Q: The target is a transglycosylase SLT domain-containing protein from Actinomycetes, possibly just one domain of it.

Target sequence: MTYTNNLDGWIRESLDIMAKHNIPGTYNGIYRNVIRESSGNPLAINNWDSNAAKGTPSKGLLQVIDPTFAAYHVPGTAFDPYNPVANITAACNYAAARYGSIDNVFGAY

Starting binder sequence: EEDLYADMSPEERREFEADFRALSGNPMTLEELVEAGKRGDREAFNRVANARLRFALRGASPAVERAFDRAIREIRRAQ

All structures and binding outcomes here come from computation rather than measurement.

Should R76L be considered a gain-of-binding mutant?

A: No, it is predicted to lose binding, and the starting design remains the incumbent. The mutation trades a long, positively charged side chain in the binder's fourth helix for a shorter, hydrophobic one. Neither design can be placed reliably on the target, so the comparison is uncertain and no contact explains it.

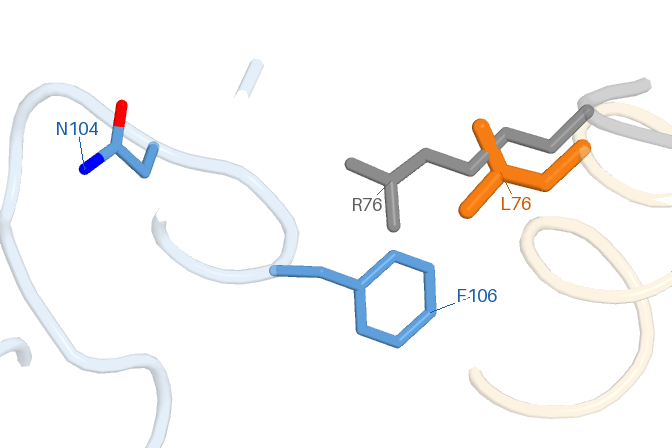
R76L near the target's Asn104 and Phe106, with the old side chain in gray, the new one in orange and target residues in blue. Throughout, dashed lines are the polar contacts of just the one model drawn; the description keeps to bonds found in a majority of the models.

Q: What's the likely effect of F45M together with I72V?

A: Likely a gain in binding, and this mutant becomes the incumbent. The binder now has a credible modelled position on the target. Its Val72, in the fourth helix, rests against the target's Phe106, and its Met45, in the third, grazes the same ring. These smaller hydrophobic side chains may leave the ring room to settle, but neither mutation can be credited alone.

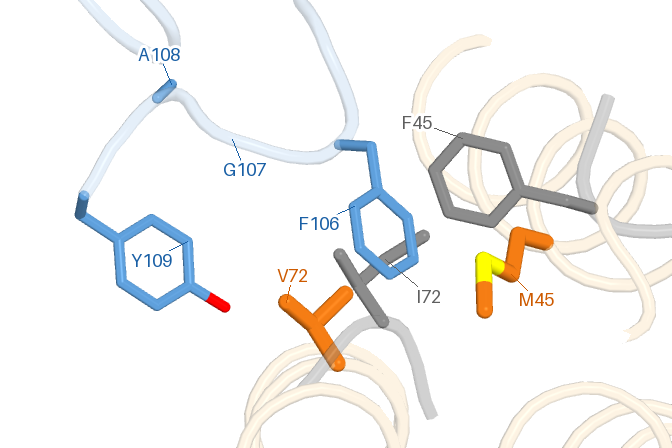
F45M and I72V with the target's Phe106, Gly107, Ala108 and Tyr109.

Q: Is L53Q predicted to strengthen or weaken binding to the target?

A: It is predicted to weaken it, so the incumbent stays. The binder's Leu53, in the third helix, lies against the target's Ile102 and Val105. With glutamine there, the binding arrangement becomes uncertain. A polar amide is probably a poor partner for those side chains, which offer it no hydrogen bonds in exchange for the water it sheds.

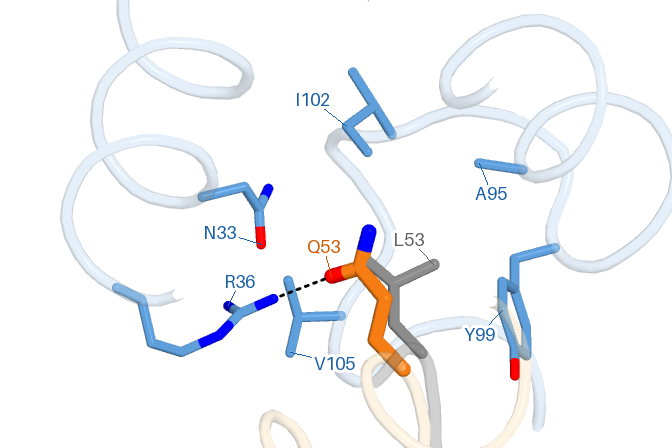
L53Q among target residues including Tyr99, Ile102 and Val105.

Q: Say whether L57Y raises binding.

A: It doesn't; it lowers predicted binding sharply and is dropped. The binder's Leu57, also in the third helix, nestles against the target's Ala91 and Tyr94 and forms a main-chain hydrogen bond with the target's Ile65. The tyrosine mutant has no dependable placement. Its longer, rigid side chain may not fit, and could push the backbone away from that bond.

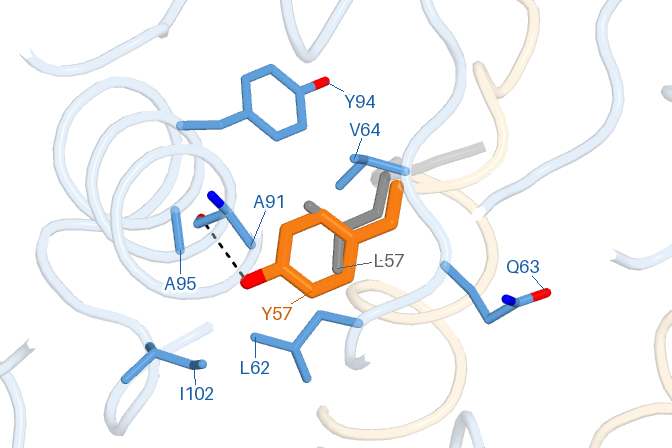
L57Y with target residues including Leu62, Val64, Ala91 and Tyr94.

Q: Should L53F be considered a gain-of-binding mutant?

A: No, it loses binding in the prediction, and Leu53 stays. Phenylalanine keeps the contacts with the target's Ile102 and Val105 and also reaches its Asn33, Ala95 and Tyr99. Elsewhere the binder picks up contacts with the target's Tyr109 and Phe106, but the binder's Arg52 lets go of the target's Val105, and its Val72 leaves Phe106. The larger ring may shift the helices into a poorer overall fit, even though it touches more of the target itself.

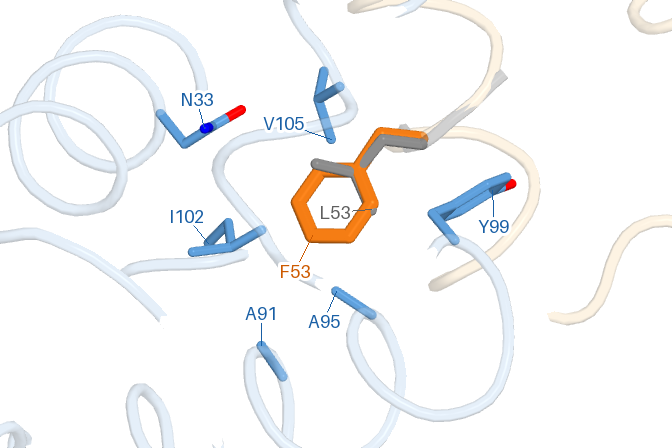
L53F with target residues including Asn33, Ala95, Tyr99, Ile102 and Val105.

Q: What's the likely effect of E65Q?

A: Likely a large loss in binding, so it isn't kept. The binder's Glu65, in the fourth helix, only brushes the target's Tyr94 and Arg98, yet the glutamine mutant cannot be positioned with confidence. Such light contact doesn't explain so large an effect. Since glutamine has nearly the same shape, one possibility is that negative charge near Arg98 matters.

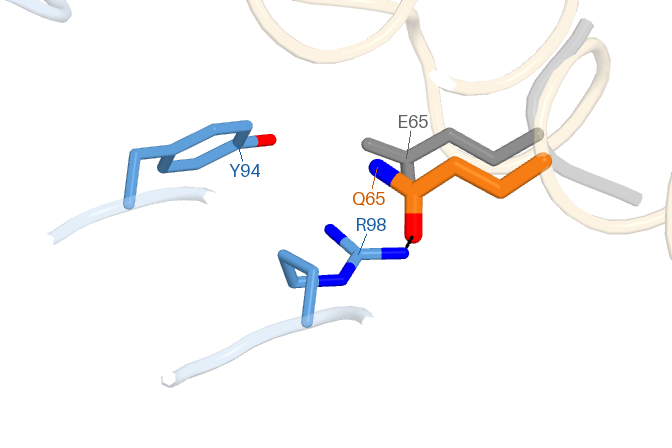
E65Q beside the target's Tyr94 and Arg98.

Q: Is D19Q with A56Y predicted to strengthen or weaken binding?

A: It is predicted to weaken it greatly, and the incumbent holds. The binder's Asp19, in the first helix, hydrogen-bonds to both the side chain and backbone of the target's Ser50. The binder's Ala56, in the third helix, sits against the target's Tyr94 and Tyr99. The mutant has no reliable bound arrangement. Glutamine may overshoot the serine, tyrosine may crowd the rings, or both.

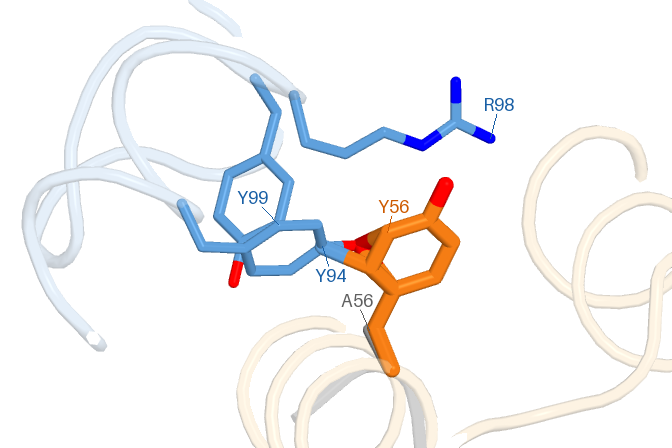
A56Y with the target's Tyr94, Arg98 and Tyr99.

Q: Say whether A56N with I75E raises binding.

A: It doesn't; predicted binding falls steeply, and both mutations are discarded. Asparagine puts a larger, polar group where the binder's Ala56 meets the target's tyrosines. Glutamate puts a charge where the binder's Ile75, in the fourth helix, leans on the target's Phe106. Either could spoil a hydrophobic contact, and with no trustworthy model of the complex, their effects can't be separated.

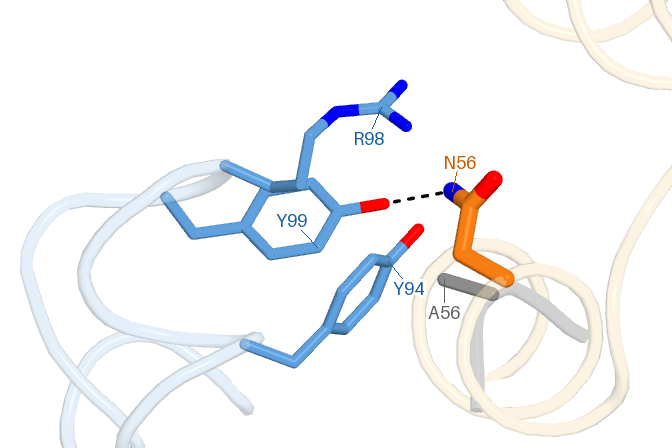
A56N with the target's Tyr94, Arg98 and Tyr99.

Q: Should A56G be considered a gain-of-binding mutant?

A: Yes, it shows a large predicted gain and becomes the incumbent. Where alanine's methyl group meets the target's Tyr94 and Tyr99, glycine instead makes a backbone hydrogen bond to Tyr94. The binder's Arg52 and Leu53 move from the target's Val105 to its Tyr99, and the binder's Asn46 gains a hydrogen bond to the target's Asn104. Glycine usually destabilizes a helix, but here removing the methyl probably lets the helix seat more closely.

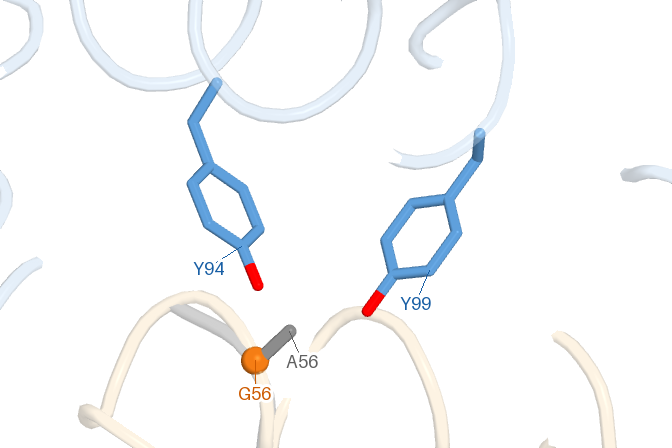
A56G beside the target's Tyr94 and Tyr99.

Q: What's the likely effect of R47E with R52M?

A: Likely a gain in binding, making this the incumbent. Both sites are in the binder's third helix, and position 47 has no lasting contact with the target before or after. The binder's Arg52 lies against the target's Tyr99 but close to its Arg98, a like charge. Methionine keeps the ring contact without that repulsion, though the backbone hydrogen bond to Tyr99 goes.

The binder's Val48 now reaches the target's Phe106, and its Leu53 reaches the target's Asn33 and Tyr94, while other interactions lapse, including the Gly56 hydrogen bond. Relief of repulsion is a plausible cause of the gain, but R47E also makes the binder more negative and may contribute.

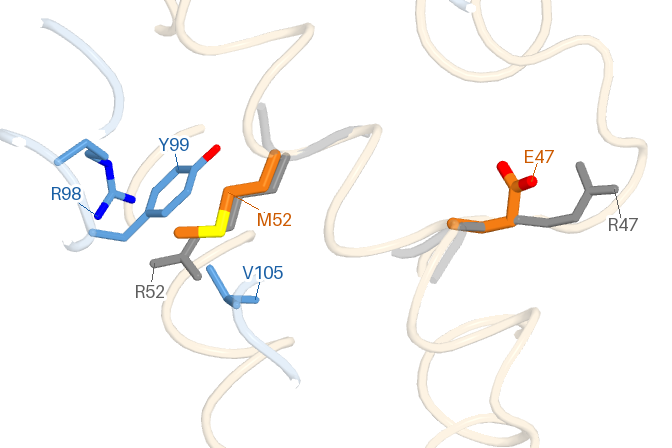
R52M and R47E, with the target's Arg98, Tyr99 and Val105.

Q: Is E74Q predicted to strengthen or weaken binding?

A: Neither; predicted binding stays about the same, and the incumbent is retained. Position 74, in the binder's fourth helix, doesn't engage the target as either glutamate or glutamine, which probably explains why its charge matters little.

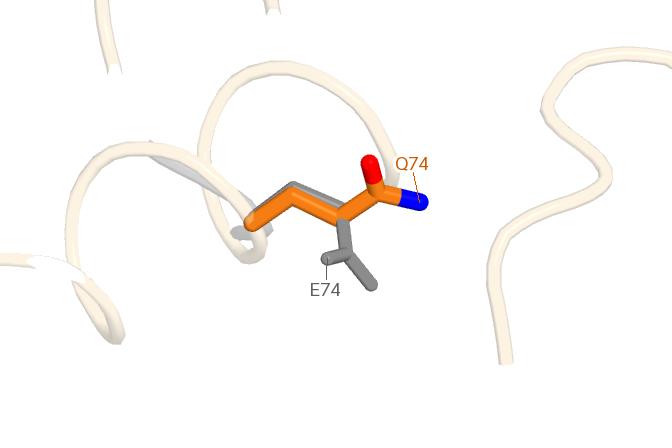
E74Q, with no target residue near enough to be drawn.

Q: Say whether L23V raises binding.

A: It doesn't; it lowers predicted binding, so Leu23 stays. This leucine in the binder's first helix rests on the target's Trp48, and valine appears too short to reach it. The binder's neighboring Ala22 also loses the tryptophan, and its Leu53 slips off the target's Asn33 and Tyr94. A regained backbone hydrogen bond from the binder's Met52 to the target's Tyr99 apparently doesn't compensate.

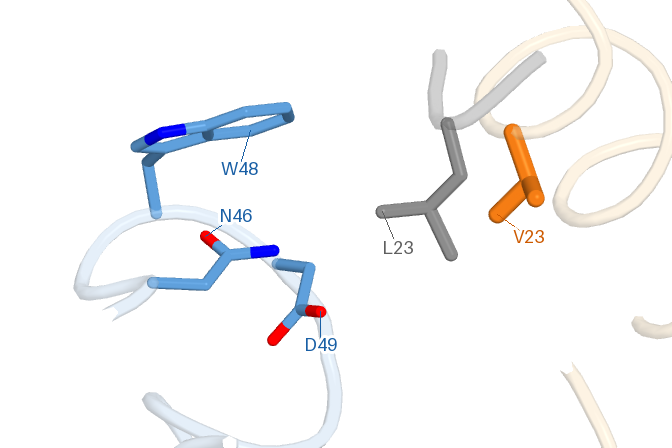
L23V with the target's Asn46, Trp48 and Asp49.

Q: Should N50Y with G56L be considered a gain-of-binding mutant?

A: No, it is predicted to lose a great deal of binding and is set aside. In the third helix, the binder's Asn50 hydrogen-bonds to the target's Arg36; tyrosine still touches Arg36 but bonds to the target's Arg32 instead. The binder's Gly56 only skims the target's Thr68 and Tyr94, whereas leucine presses against the target's Tyr94, Arg98 and Tyr99.

New contacts form elsewhere, but the binder's Leu53 loses the target's Tyr94, its Leu57 loses the target's Val64, and its Glu65 loses a backbone hydrogen bond to Arg98. Bulk at 56 may prop the helix away, consistent with the A56G result, though N50Y could share responsibility.

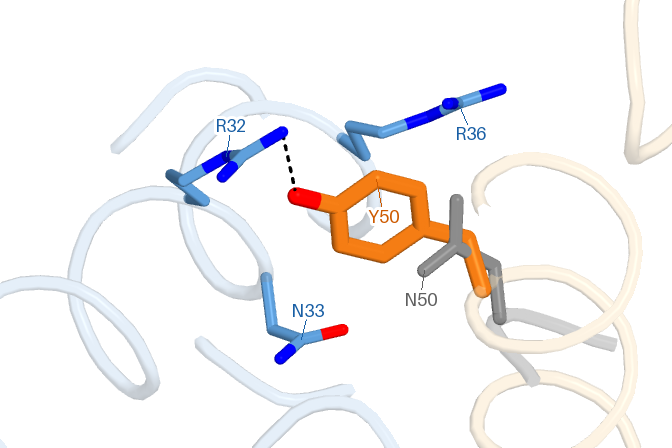
N50Y with the target's Arg32, Asn33 and Arg36.

Q: What's the likely effect of R54K with E65Y?

A: Likely a loss in binding, leaving the incumbent in place. The binder's Arg54, in the third helix, forms a salt bridge with the target's Glu37, and lysine preserves it. At binder position 65, tyrosine hydrogen-bonds to the target's Tyr94 and lies along its Arg98, replacing the backbone bond to that arginine. The binder gains contact with the target's Val105 and Tyr109 but loses its Leu23 contact with Trp48 and its Asn46 bond to Asn104. As with E65Q, a negative charge near Arg98 is removed, but the lysine may matter too.

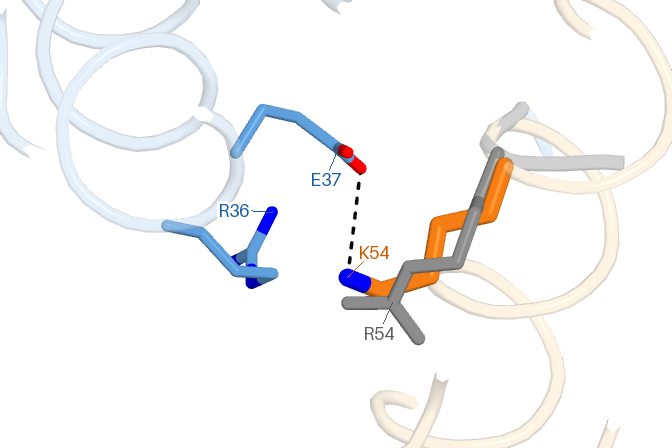
R54K beside the target's Arg36 and Glu37.

Q: Is M52L with R58P predicted to strengthen or weaken binding?

A: It is predicted to weaken it severely, so neither is carried forward. The binder's Met52 rests on the target's Tyr99. Its Arg58, in the same helix, forms salt bridges with the target's Glu37 and Asp49 and a backbone hydrogen bond with the target's Asn51. The mutant has no convincing position on the target. Proline removes the charge and can distort a helix, making it the likelier cause, though leucine's effect isn't isolated.

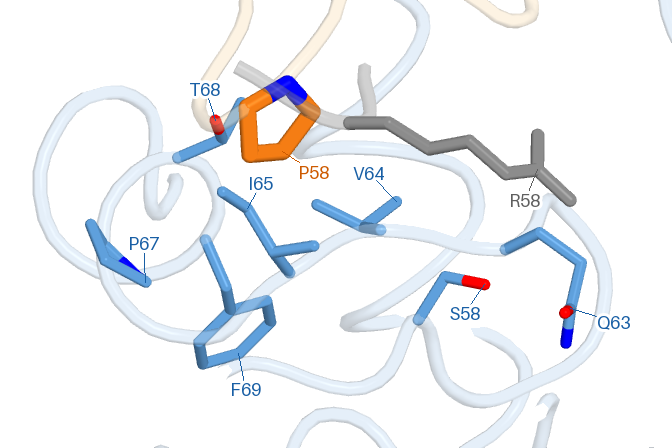
R58P laid onto the incumbent's pose, with target residues including Ser58, Gln63, Val64 and Ile65.

Q: Say whether R54I raises binding.

A: It doesn't; predicted binding drops, and the binder keeps Arg54. Isoleucine touches the target's Arg36 and removes the like charge beside it, but gives up the salt bridge with the target's Glu37. The binder's Leu53, Leu57 and Glu65 also lose their contacts with the target's Tyr94, Val64 and Arg98, respectively. The bridge seems to be worth more than the repulsion costs.

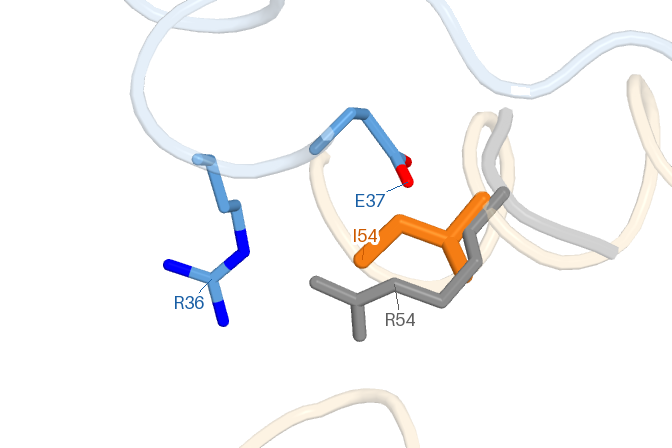
R54I beside the target's Arg36 and Glu37.

Q: Which design is best overall?

A: The incumbent carrying F45M, R47E, R52M, A56G and I72V. It is predicted to bind far better than the starting design, with a confidently modelled interface.

Final binder sequence: EEDLYADMSPEERREFEADFRALSGNPMTLEELVEAGKRGDREAMNEVANAMLRFGLRGASPAVERAFDRAVREIRRAQ

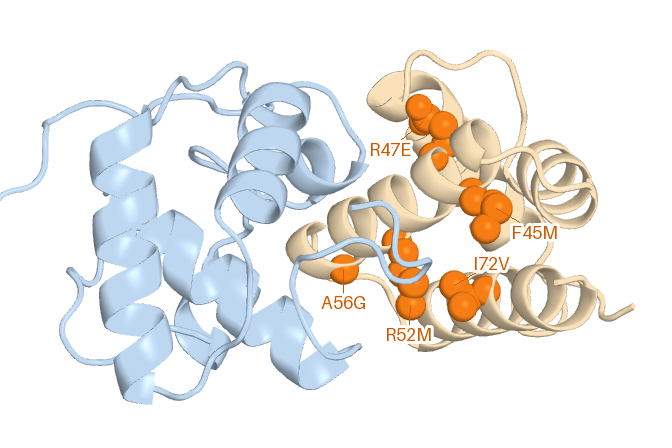
The whole final complex, with the target in pale blue, the binder in pale orange and side chains that differ from the start as orange spheres.

Q: What does this target want from a binder?

A: The predictions favor a closely seated third helix, with leucines at binder positions 53 and 57 against the hydrophobic surface around the target's Tyr94, glycine at 56, and probably uncharged methionine at 52 against the target's Tyr99. The binder's Met45, Val48, Ala49, Val72 and Ile75 give the target's Phe106 a hydrophobic surround, and its Leu23 has the reach to cover the target's Trp48.

Around these contacts, the predictions favor complementary charges: the binder's Arg54 and Arg58 for the target's Glu37, Arg58 also for the target's Asp49, and the binder's Glu65 and Asp69 near the target's Arg98. The binder's Asp19, Asn46 and Asn50 supply hydrogen bonds to the target's Ser50, Asn104 and Arg36, although none is tested alone.

They disfavor aromatic rings at binder positions 53 and 57, a polar group at 53, a shorter side chain at 23, and loss of charge at 54 or 65. On the weaker evidence of paired mutations, they also argue against bulk at 56, a charge at 75 and proline at 58.